# Tuning a minibinder against a Roseobacteraceae phosphatase

The target was a low molecular weight phosphotyrosine protein phosphatase from Roseobacteraceae.

Target sequence: MRILFVCVGSTCRSPAAAHLAKALRPDWTTDHAGTAVRHVGAPVDPRMATRLKARDLDPAPSRARQFRSNDFDRYDLVLALEARNLRDLDGLRPGLMRPPHVRLLSAAAGLGERDIADPYDTGDYTTALAAIDAAVAGLSARYPVPEA

Starting minibinder: HPPGEPTLPFRRQTQRVRLEIREAFRAMVAAALAELERQGPSPRNRKRRRLLEAETRKNDRFAAANARELERLLAQ

Computed backbone of the complex, before any changes:
Amino acid sequence: MRILFVCVGSTCRSPAAAHLAKALRPDWTTDHAGTAVRHVGAPVDPRMATRLKARDLDPAPSRARQFRSNDFDRYDLVLALEARNLRDLDGLRPGLMRPPHVRLLSAAAGLGERDIADPYDTGDYTTALAAIDAAVAGLSARYPVPEA
Amino acid sequence: HPPGEPTLPFRRQTQRVRLEIREAFRAMVAAALAELERQGPSPRNRKRRRLLEAETRKNDRFAAANARELERLLAQ
Repeated sequence: MRILFVCVGSTCRSPAAAHLAKALRPDWTTDHAGTAVRHVGAPVDPRMATRLKARDLDPAPSRARQFRSNDFDRYDLVLALEARNLRDLDGLRPGLMRPPHVRLLSAAAGLGERDIADPYDTGDYTTALAAIDAAVAGLSARYPVPEA
Repeated sequence: HPPGEPTLPFRRQTQRVRLEIREAFRAMVAAALAELERQGPSPRNRKRRRLLEAETRKNDRFAAANARELERLLAQ
């Protein structure tokens, strides 16, 4: 399956989700994008990168990119870290409903309609990473490894 | 361990998930079209109806391709 994680900057929450999901589910293709252009081409935020490296994950190749309209059709799931990201994506489809594969990450994981707060705003990278980890685990349980 | 391509069970699962999404979208569009019919004709509703019909056609093309690929994978 191909899964796109979406946050504002594509430098923190969404690349963390992509790396954690890929580590748990090597059978998945994971990617990340942002609703803003501000950080396009930037590496993962150093404070998140440090925490990912502590989990034996290598964020060094990851670069922020902007979400584009064709991404709706390129991924099996488009999973936003917070409700404002979904509202920004809705703006790319004027006059149409949100597609059913475009969801809040926490909702897709069975954890309810909950935002994962931007650690840039909260200063709390540890809490954000723990929330993403729990959501990625819930997402994996929703799409279990097939029996051989 | 670098996977080249997913194994057959994972590829089947992916096509099943895609078909579930296509069915869910078709149901959402059908409900939206039914609501537009209850509201009656207007320039805004004719435009929305055309957009929803175009999305239905695109979704049905993806569904047909996904179903064909799943049949091919089940035959292996």

Every structure here was predicted, and every effect came from comparing those predictions rather than from measurement.

## Where the two helices met the target

Round 1 tried P9T, in the binder's first helix, and the substitution weakened predicted binding. The proline had rested against target P146, and threonine did the same, while binder K58 picked up a close contact with target D73. These contacts did not explain the decline. Proline restricts the backbone and often suits the start of a helix, so its rigidity may have mattered.

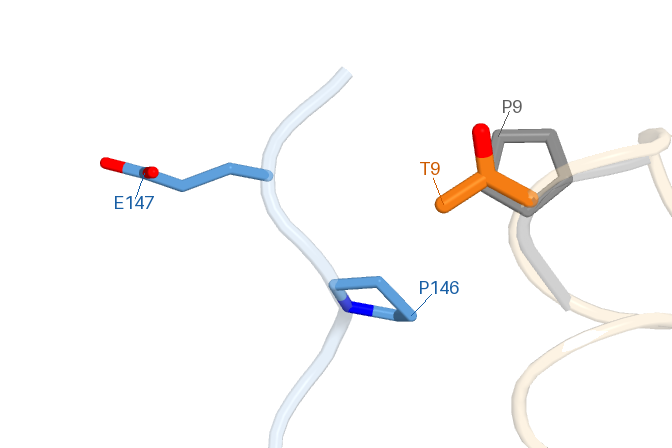
P9T beside target P146 and E147, with the old side chain in gray, the new one in orange and the target's residues in blue. The close-ups each come from a single predicted structure, whose polar contacts are dashed; a bond that most other predictions lack is treated as absent in the text.

In round 2, K58H in the second helix was a strongly affinity-reducing change in the model. Lysine had formed a salt bridge with target D73, despite lying near the positive charge of target R93. With histidine, the binder could not be placed reliably on the target. Histidine is shorter and mostly uncharged at neutral pH, so it was probably a poor partner for the aspartate.

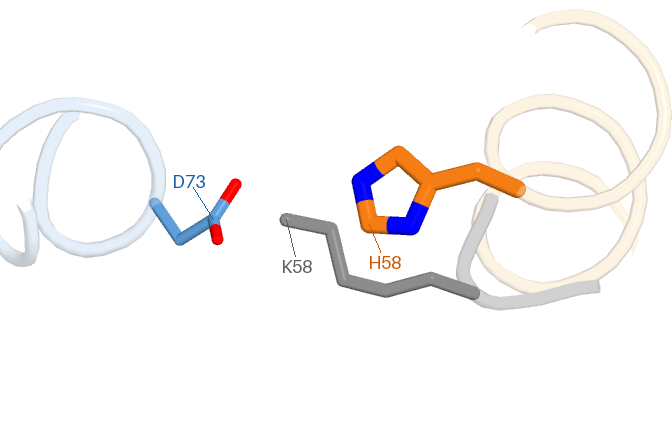
K58H on the binder, shown with target D73.

Against the working design, still the starting sequence, round 3's T14F was predicted to leave a far poorer binder. This first-helix threonine had nestled against target M1 and hydrogen bonded to its backbone. The variant gave no trustworthy complex to inspect, but phenylalanine has no hydroxyl for that bond, and its ring may have been too large for the space.

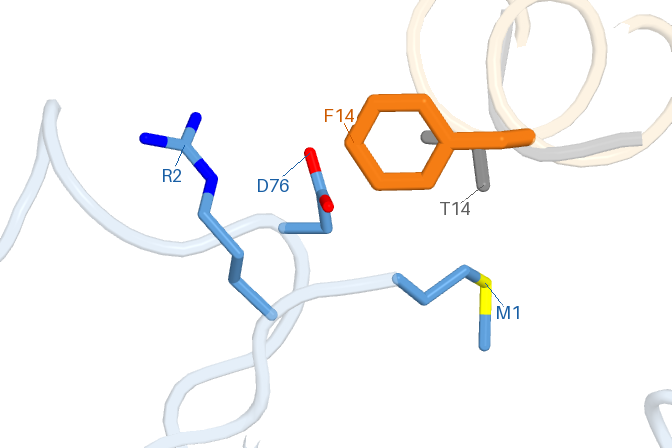
T14F laid onto the earlier design's pose, with target M1, R2 and D76.

F62Y, in round 4, appeared to impair modelled binding severely. Phenylalanine on the second helix had leaned on target D73, and tyrosine kept that contact, leaving no evident cause for so large an effect. The two differ by only a hydroxyl, which may have been awkward to accommodate there.

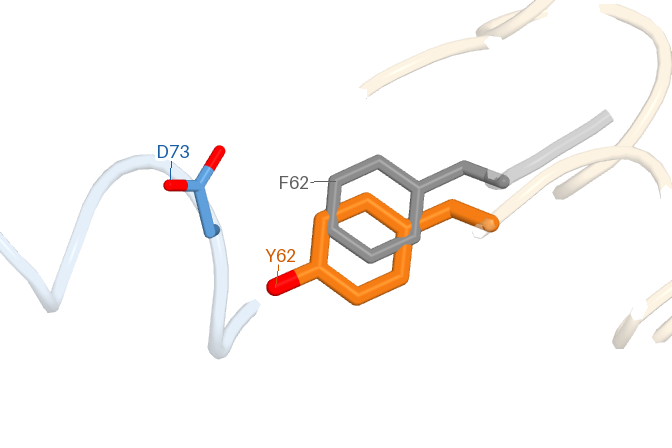
F62Y on the binder, next to target D73.

## Around the target loop from G95 to H101

Once I21S was introduced in round 5, the design was predicted to bind about as tightly as before, and the substitution was not kept. Isoleucine, midway along the first helix, had sat against target H101, whereas serine only grazed P100 and H101. Since a small polar residue did about as well, the hydrophobic contact probably contributed little.

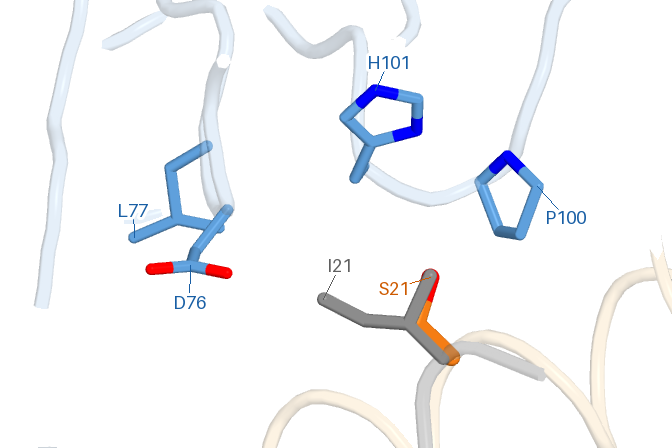
I21S among target D76, L77, P100 and H101.

Round 6 changed the same position with I21G, which sharply weakened predicted binding. Where isoleucine had met target H101 in a well-defined complex, glycine produced no dependable binding arrangement. Lost bulk was an unlikely explanation on its own, because serine had been tolerated. Glycine makes the backbone unusually flexible, and it more plausibly unsettled the helix that carried much of the interface.

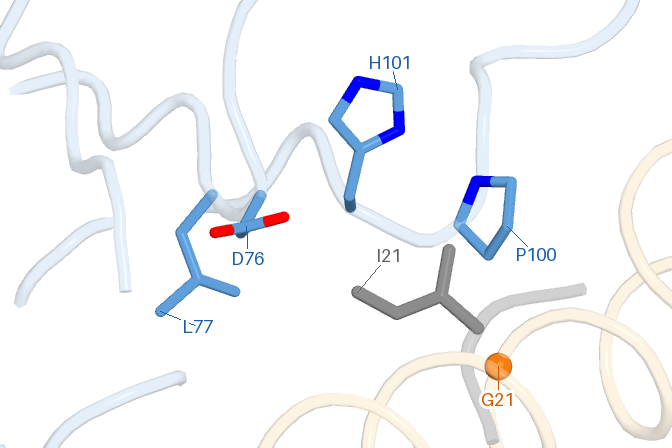
I21G, with target D76, L77, P100 and H101 nearby.

R48K, the second-helix substitution in round 7, was computed to be an affinity-reducing change. Arginine had only brushed target G95, and lysine did likewise while keeping the positive charge. The contacts offered no explanation, but the round showed that even a conservative swap at the edge of an interface can carry a cost.

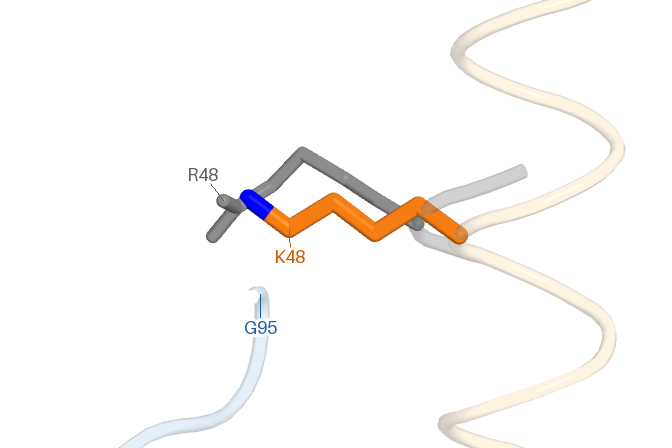
R48K on the binder, shown with target G95.

In round 8, F25E was predicted to make a poorer binder than the working design. From the first helix, the phenylalanine ring had spread across target M97, P99 and P100. Glutamate reached only P100, and binder V29 and L52 also lost touch with M97, although binder K58 gained contact with target D73. Methionine and proline form a largely nonpolar surface, which probably offered a carboxylate little in return for giving up its water.

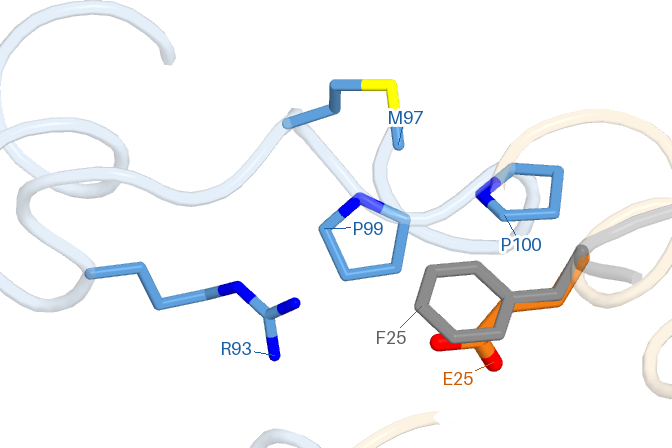
F25E facing target R93, M97, P99 and P100.

## In and around the contact face of each helix

A27E, in round 9, appeared to improve binding in the model, and the variant became the working design. Neither alanine nor glutamate at this first-helix position made lasting contact with the target, so the interface did not account for the gain. Glutamate may have stabilized the arginine-rich binder or usefully tempered its positive charge, though both ideas are conjecture.

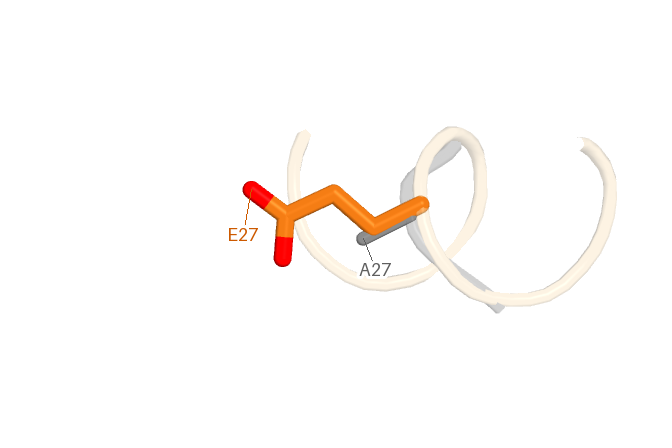
A27E on the binder, with no target residue close enough to be drawn.

Once T14W was added to the A27E design in round 10, it became a much weaker binder by prediction. Threonine's fit against target M1, with its backbone hydrogen bond, gave way to a complex too uncertain to interpret. Tryptophan thus repeated the behavior of phenylalanine, strengthening the inference that this site had little room for an aromatic ring.

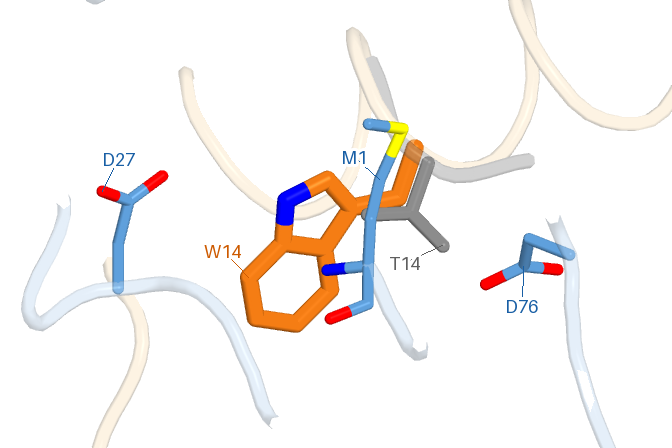
T14W near target M1, D27 and D76.

Round 11 revisited F62Y, now alongside E27, and the substitution greatly weakened computed binding. This time tyrosine only skimmed target D73, where phenylalanine had made firm contact. Binder F25 also came away from target P99, and binder L52 from target M97. The added hydroxyl may have disturbed how the helices were seated, although round 4 had shown a large penalty without those losses.

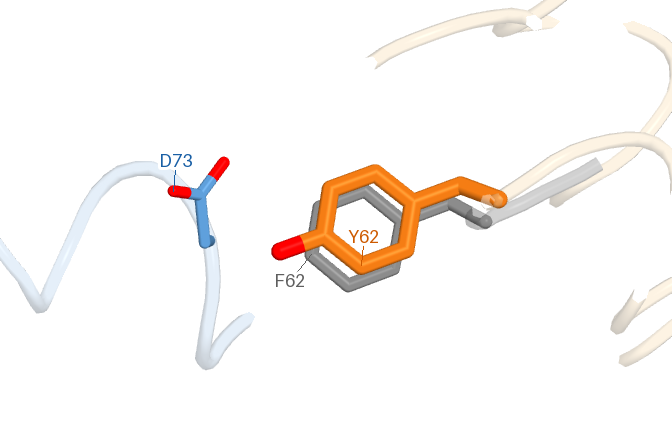
F62Y, shown alongside target D73.

In round 12, L52K was predicted to be a strongly affinity-reducing change. This second-helix leucine had lain against target M97, which lysine hardly reached. Binder A32 gained contact with M97 and binder E55 hydrogen bonded to its backbone, but binder F25 lost its hold on that methionine. Farther away, binder T14 lost its hydrogen bond to target M1, and binder R18 no longer fitted closely against target D76. A charge beside the nonpolar patch seemed to have shifted the interface well beyond the substituted residue.

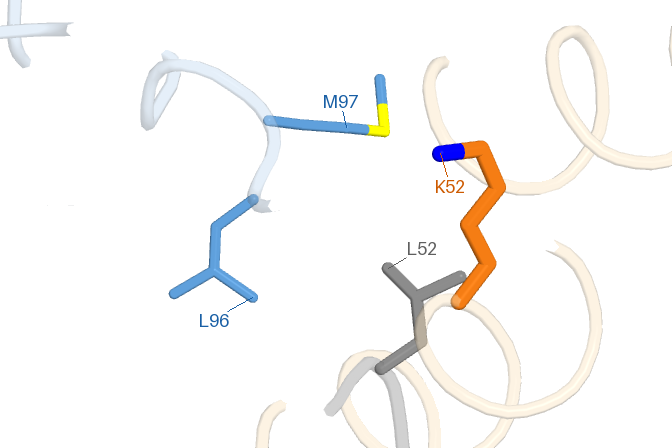
L52K beside target L96 and M97.

## The target's aspartates and the M97 patch

Compared with the working design, K58S in round 13 was predicted to leave a much poorer binder. Serine made no persistent contact with the target, so the salt bridge to D73 disappeared. Contacts from binder T14, E55 and F62 to target M1, L96 and D73, respectively, went with it. Binder P9 newly touched target A148, and binder E20 formed a salt bridge with target R142, but these did not compensate. The long, charged lysine probably helped to hold the whole binder in position.

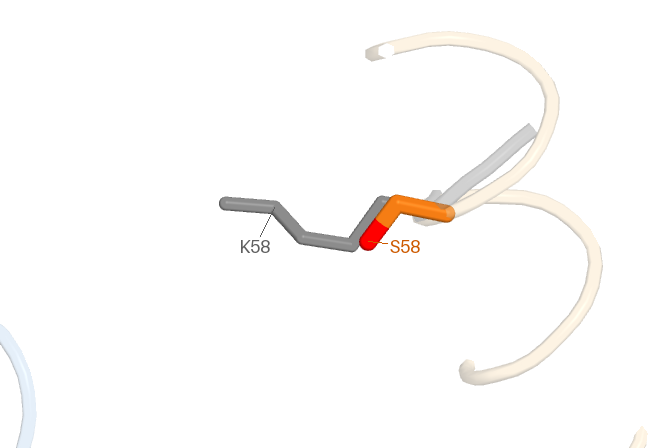
K58S, with the old binder laid onto the new pose and no target residue close enough to be drawn.

Round 14 returned to F25E, which appeared to impair predicted binding in the A27E background too. Glutamate again kept target P100 while giving up the ring's contacts with M97 and P99. Binder A32 came into contact with M97 as binder L52 left it. The repeat supported the idea that a negative charge did not suit this nonpolar stretch.

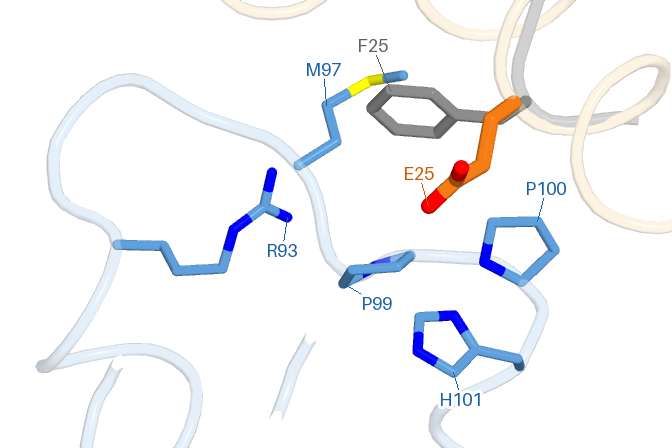
F25E with target R93, M97, P99, P100 and H101.

With F10Q introduced in round 15, the design became a tighter binder in the model, and the substitution joined A27E in the working design. Phenylalanine, early in the first helix, had contacted target D27, V145 and P146. Glutamine let go of V145, stayed against the others and added a hydrogen bond to target D27. Its amide can donate a hydrogen bond to an aspartate, which a phenyl ring cannot, and that better match was the likely source of the gain.

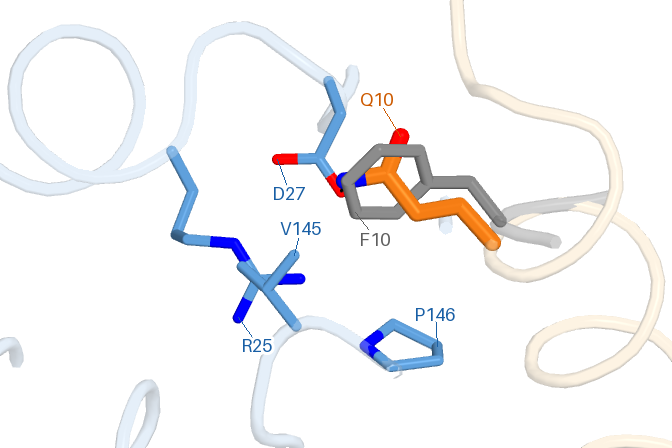
F10Q among target R25, D27, V145 and P146.

In round 16, F25A was computed to be roughly affinity-neutral, and the working design kept phenylalanine. Like glutamate, alanine retained target P100 and lost M97 and P99, but this time binder R22 formed a new salt bridge with target D73. The contrast suggested that the trouble with F25E lay more in adding a charge than in removing the ring. The new salt bridge may have masked a cost, however, and the background now included Q10.

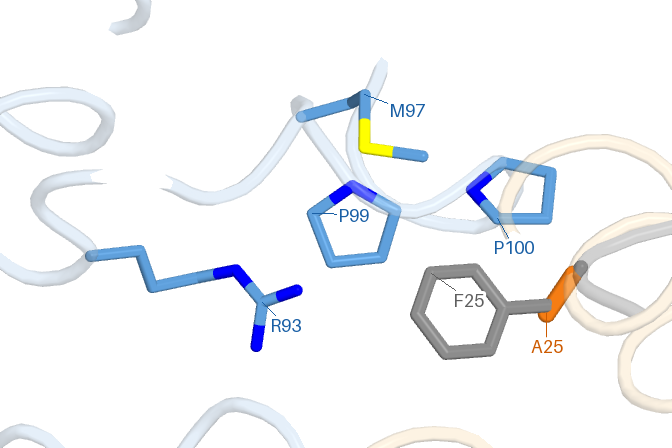
F25A opposite target R93, M97, P99 and P100.

Round 17 tried K58H on this working design, and it weakened predicted binding by a wide margin. Unlike round 2, it gave a complex that could be read. Histidine stayed against target D73, but a hydrogen bond replaced lysine's salt bridge, and binder F25 and V29 both lost contact with target M97. Together with K58S, this implied that a polar side chain was not enough, and that lysine's charge, reach or both were needed.

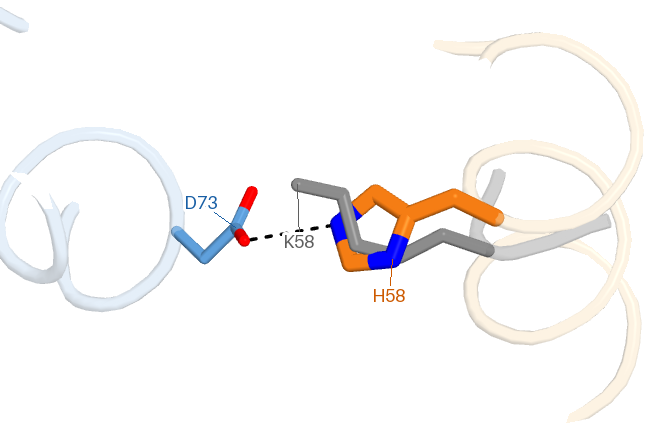
K58H on the binder, beside target D73.

In round 18, I21G was predicted to leave a far poorer binder than the working design. Glycine lost isoleucine's contact with target H101 and made only a glancing one with P100. Binder F25 separated from target P99, and binder V29 from target M97. Binder K58 was no longer near the like charge of target R93, but any relief was evidently outweighed. As in round 6, a loosened first helix would explain why glycine was costly when serine was not.

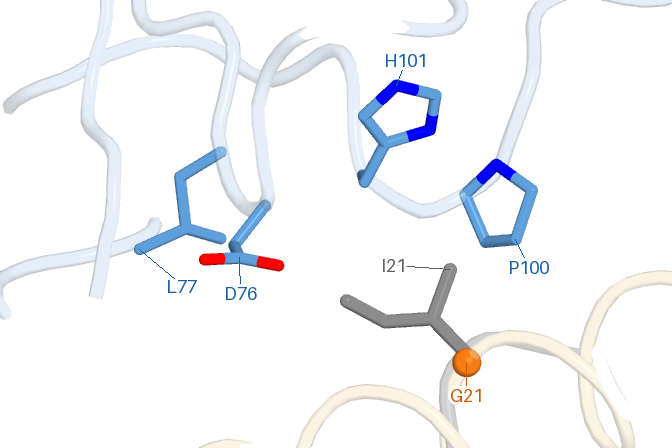
I21G in the vicinity of target D76, L77, P100 and H101.

## The interface as a whole

The best design was F10Q+A27E. It had a confidently modelled interface and was predicted to bind far better than the starting sequence, with each substitution having helped in its own round.

Final minibinder: HPPGEPTLPQRRQTQRVRLEIREAFREMVAAALAELERQGPSPRNRKRRRLLEAETRKNDRFAAANARELERLLAQ

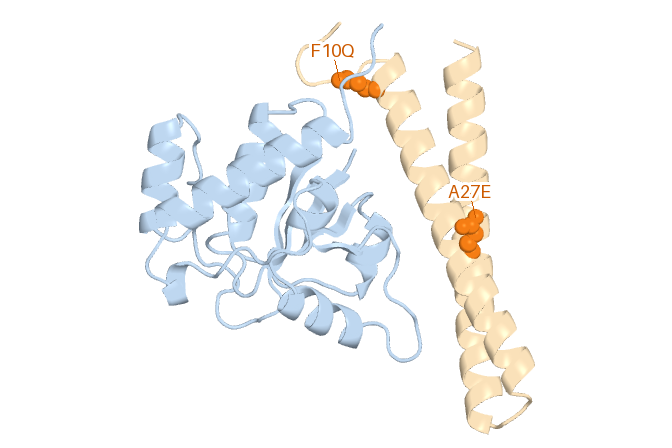
The whole final complex, with the target in pale blue, the binder in pale orange and the side chains changed by F10Q+A27E as orange spheres.

Along the early part of the first helix, the predictions favored hydrogen-bonding side chains of modest size. Glutamine at binder position 10 paired with target D27, and threonine at 14 with the backbone of target M1. Proline was preferred to threonine at 9, against target P146. Binder Q13, V17 and R18 also engaged this region, through the target's P144 backbone, Y143 and D76 respectively, but were never varied.

At the target's L96 to P100 stretch, the predictions favored nonpolar partners. Binder A24, F25, M28, V29 and L52 covered this surface, though alanine did about as well as phenylalanine at 25. Nearby, position 21 accepted either isoleucine or serine. At target D73, the preferred arrangement was lysine at 58 for the salt bridge and phenylalanine at 62, while the untested binder E55 paired with target R93. Away from the contacts, glutamate was favored over alanine at binder position 27, for reasons that remained unclear.

The choices to avoid, by these predictions, were large aromatics at binder position 14, glycine at 21, glutamate at 25, lysine at 52, and histidine or serine at 58. Close chemical relatives were no guarantee of safety either, since R48K lowered expected affinity and F62Y lowered it greatly.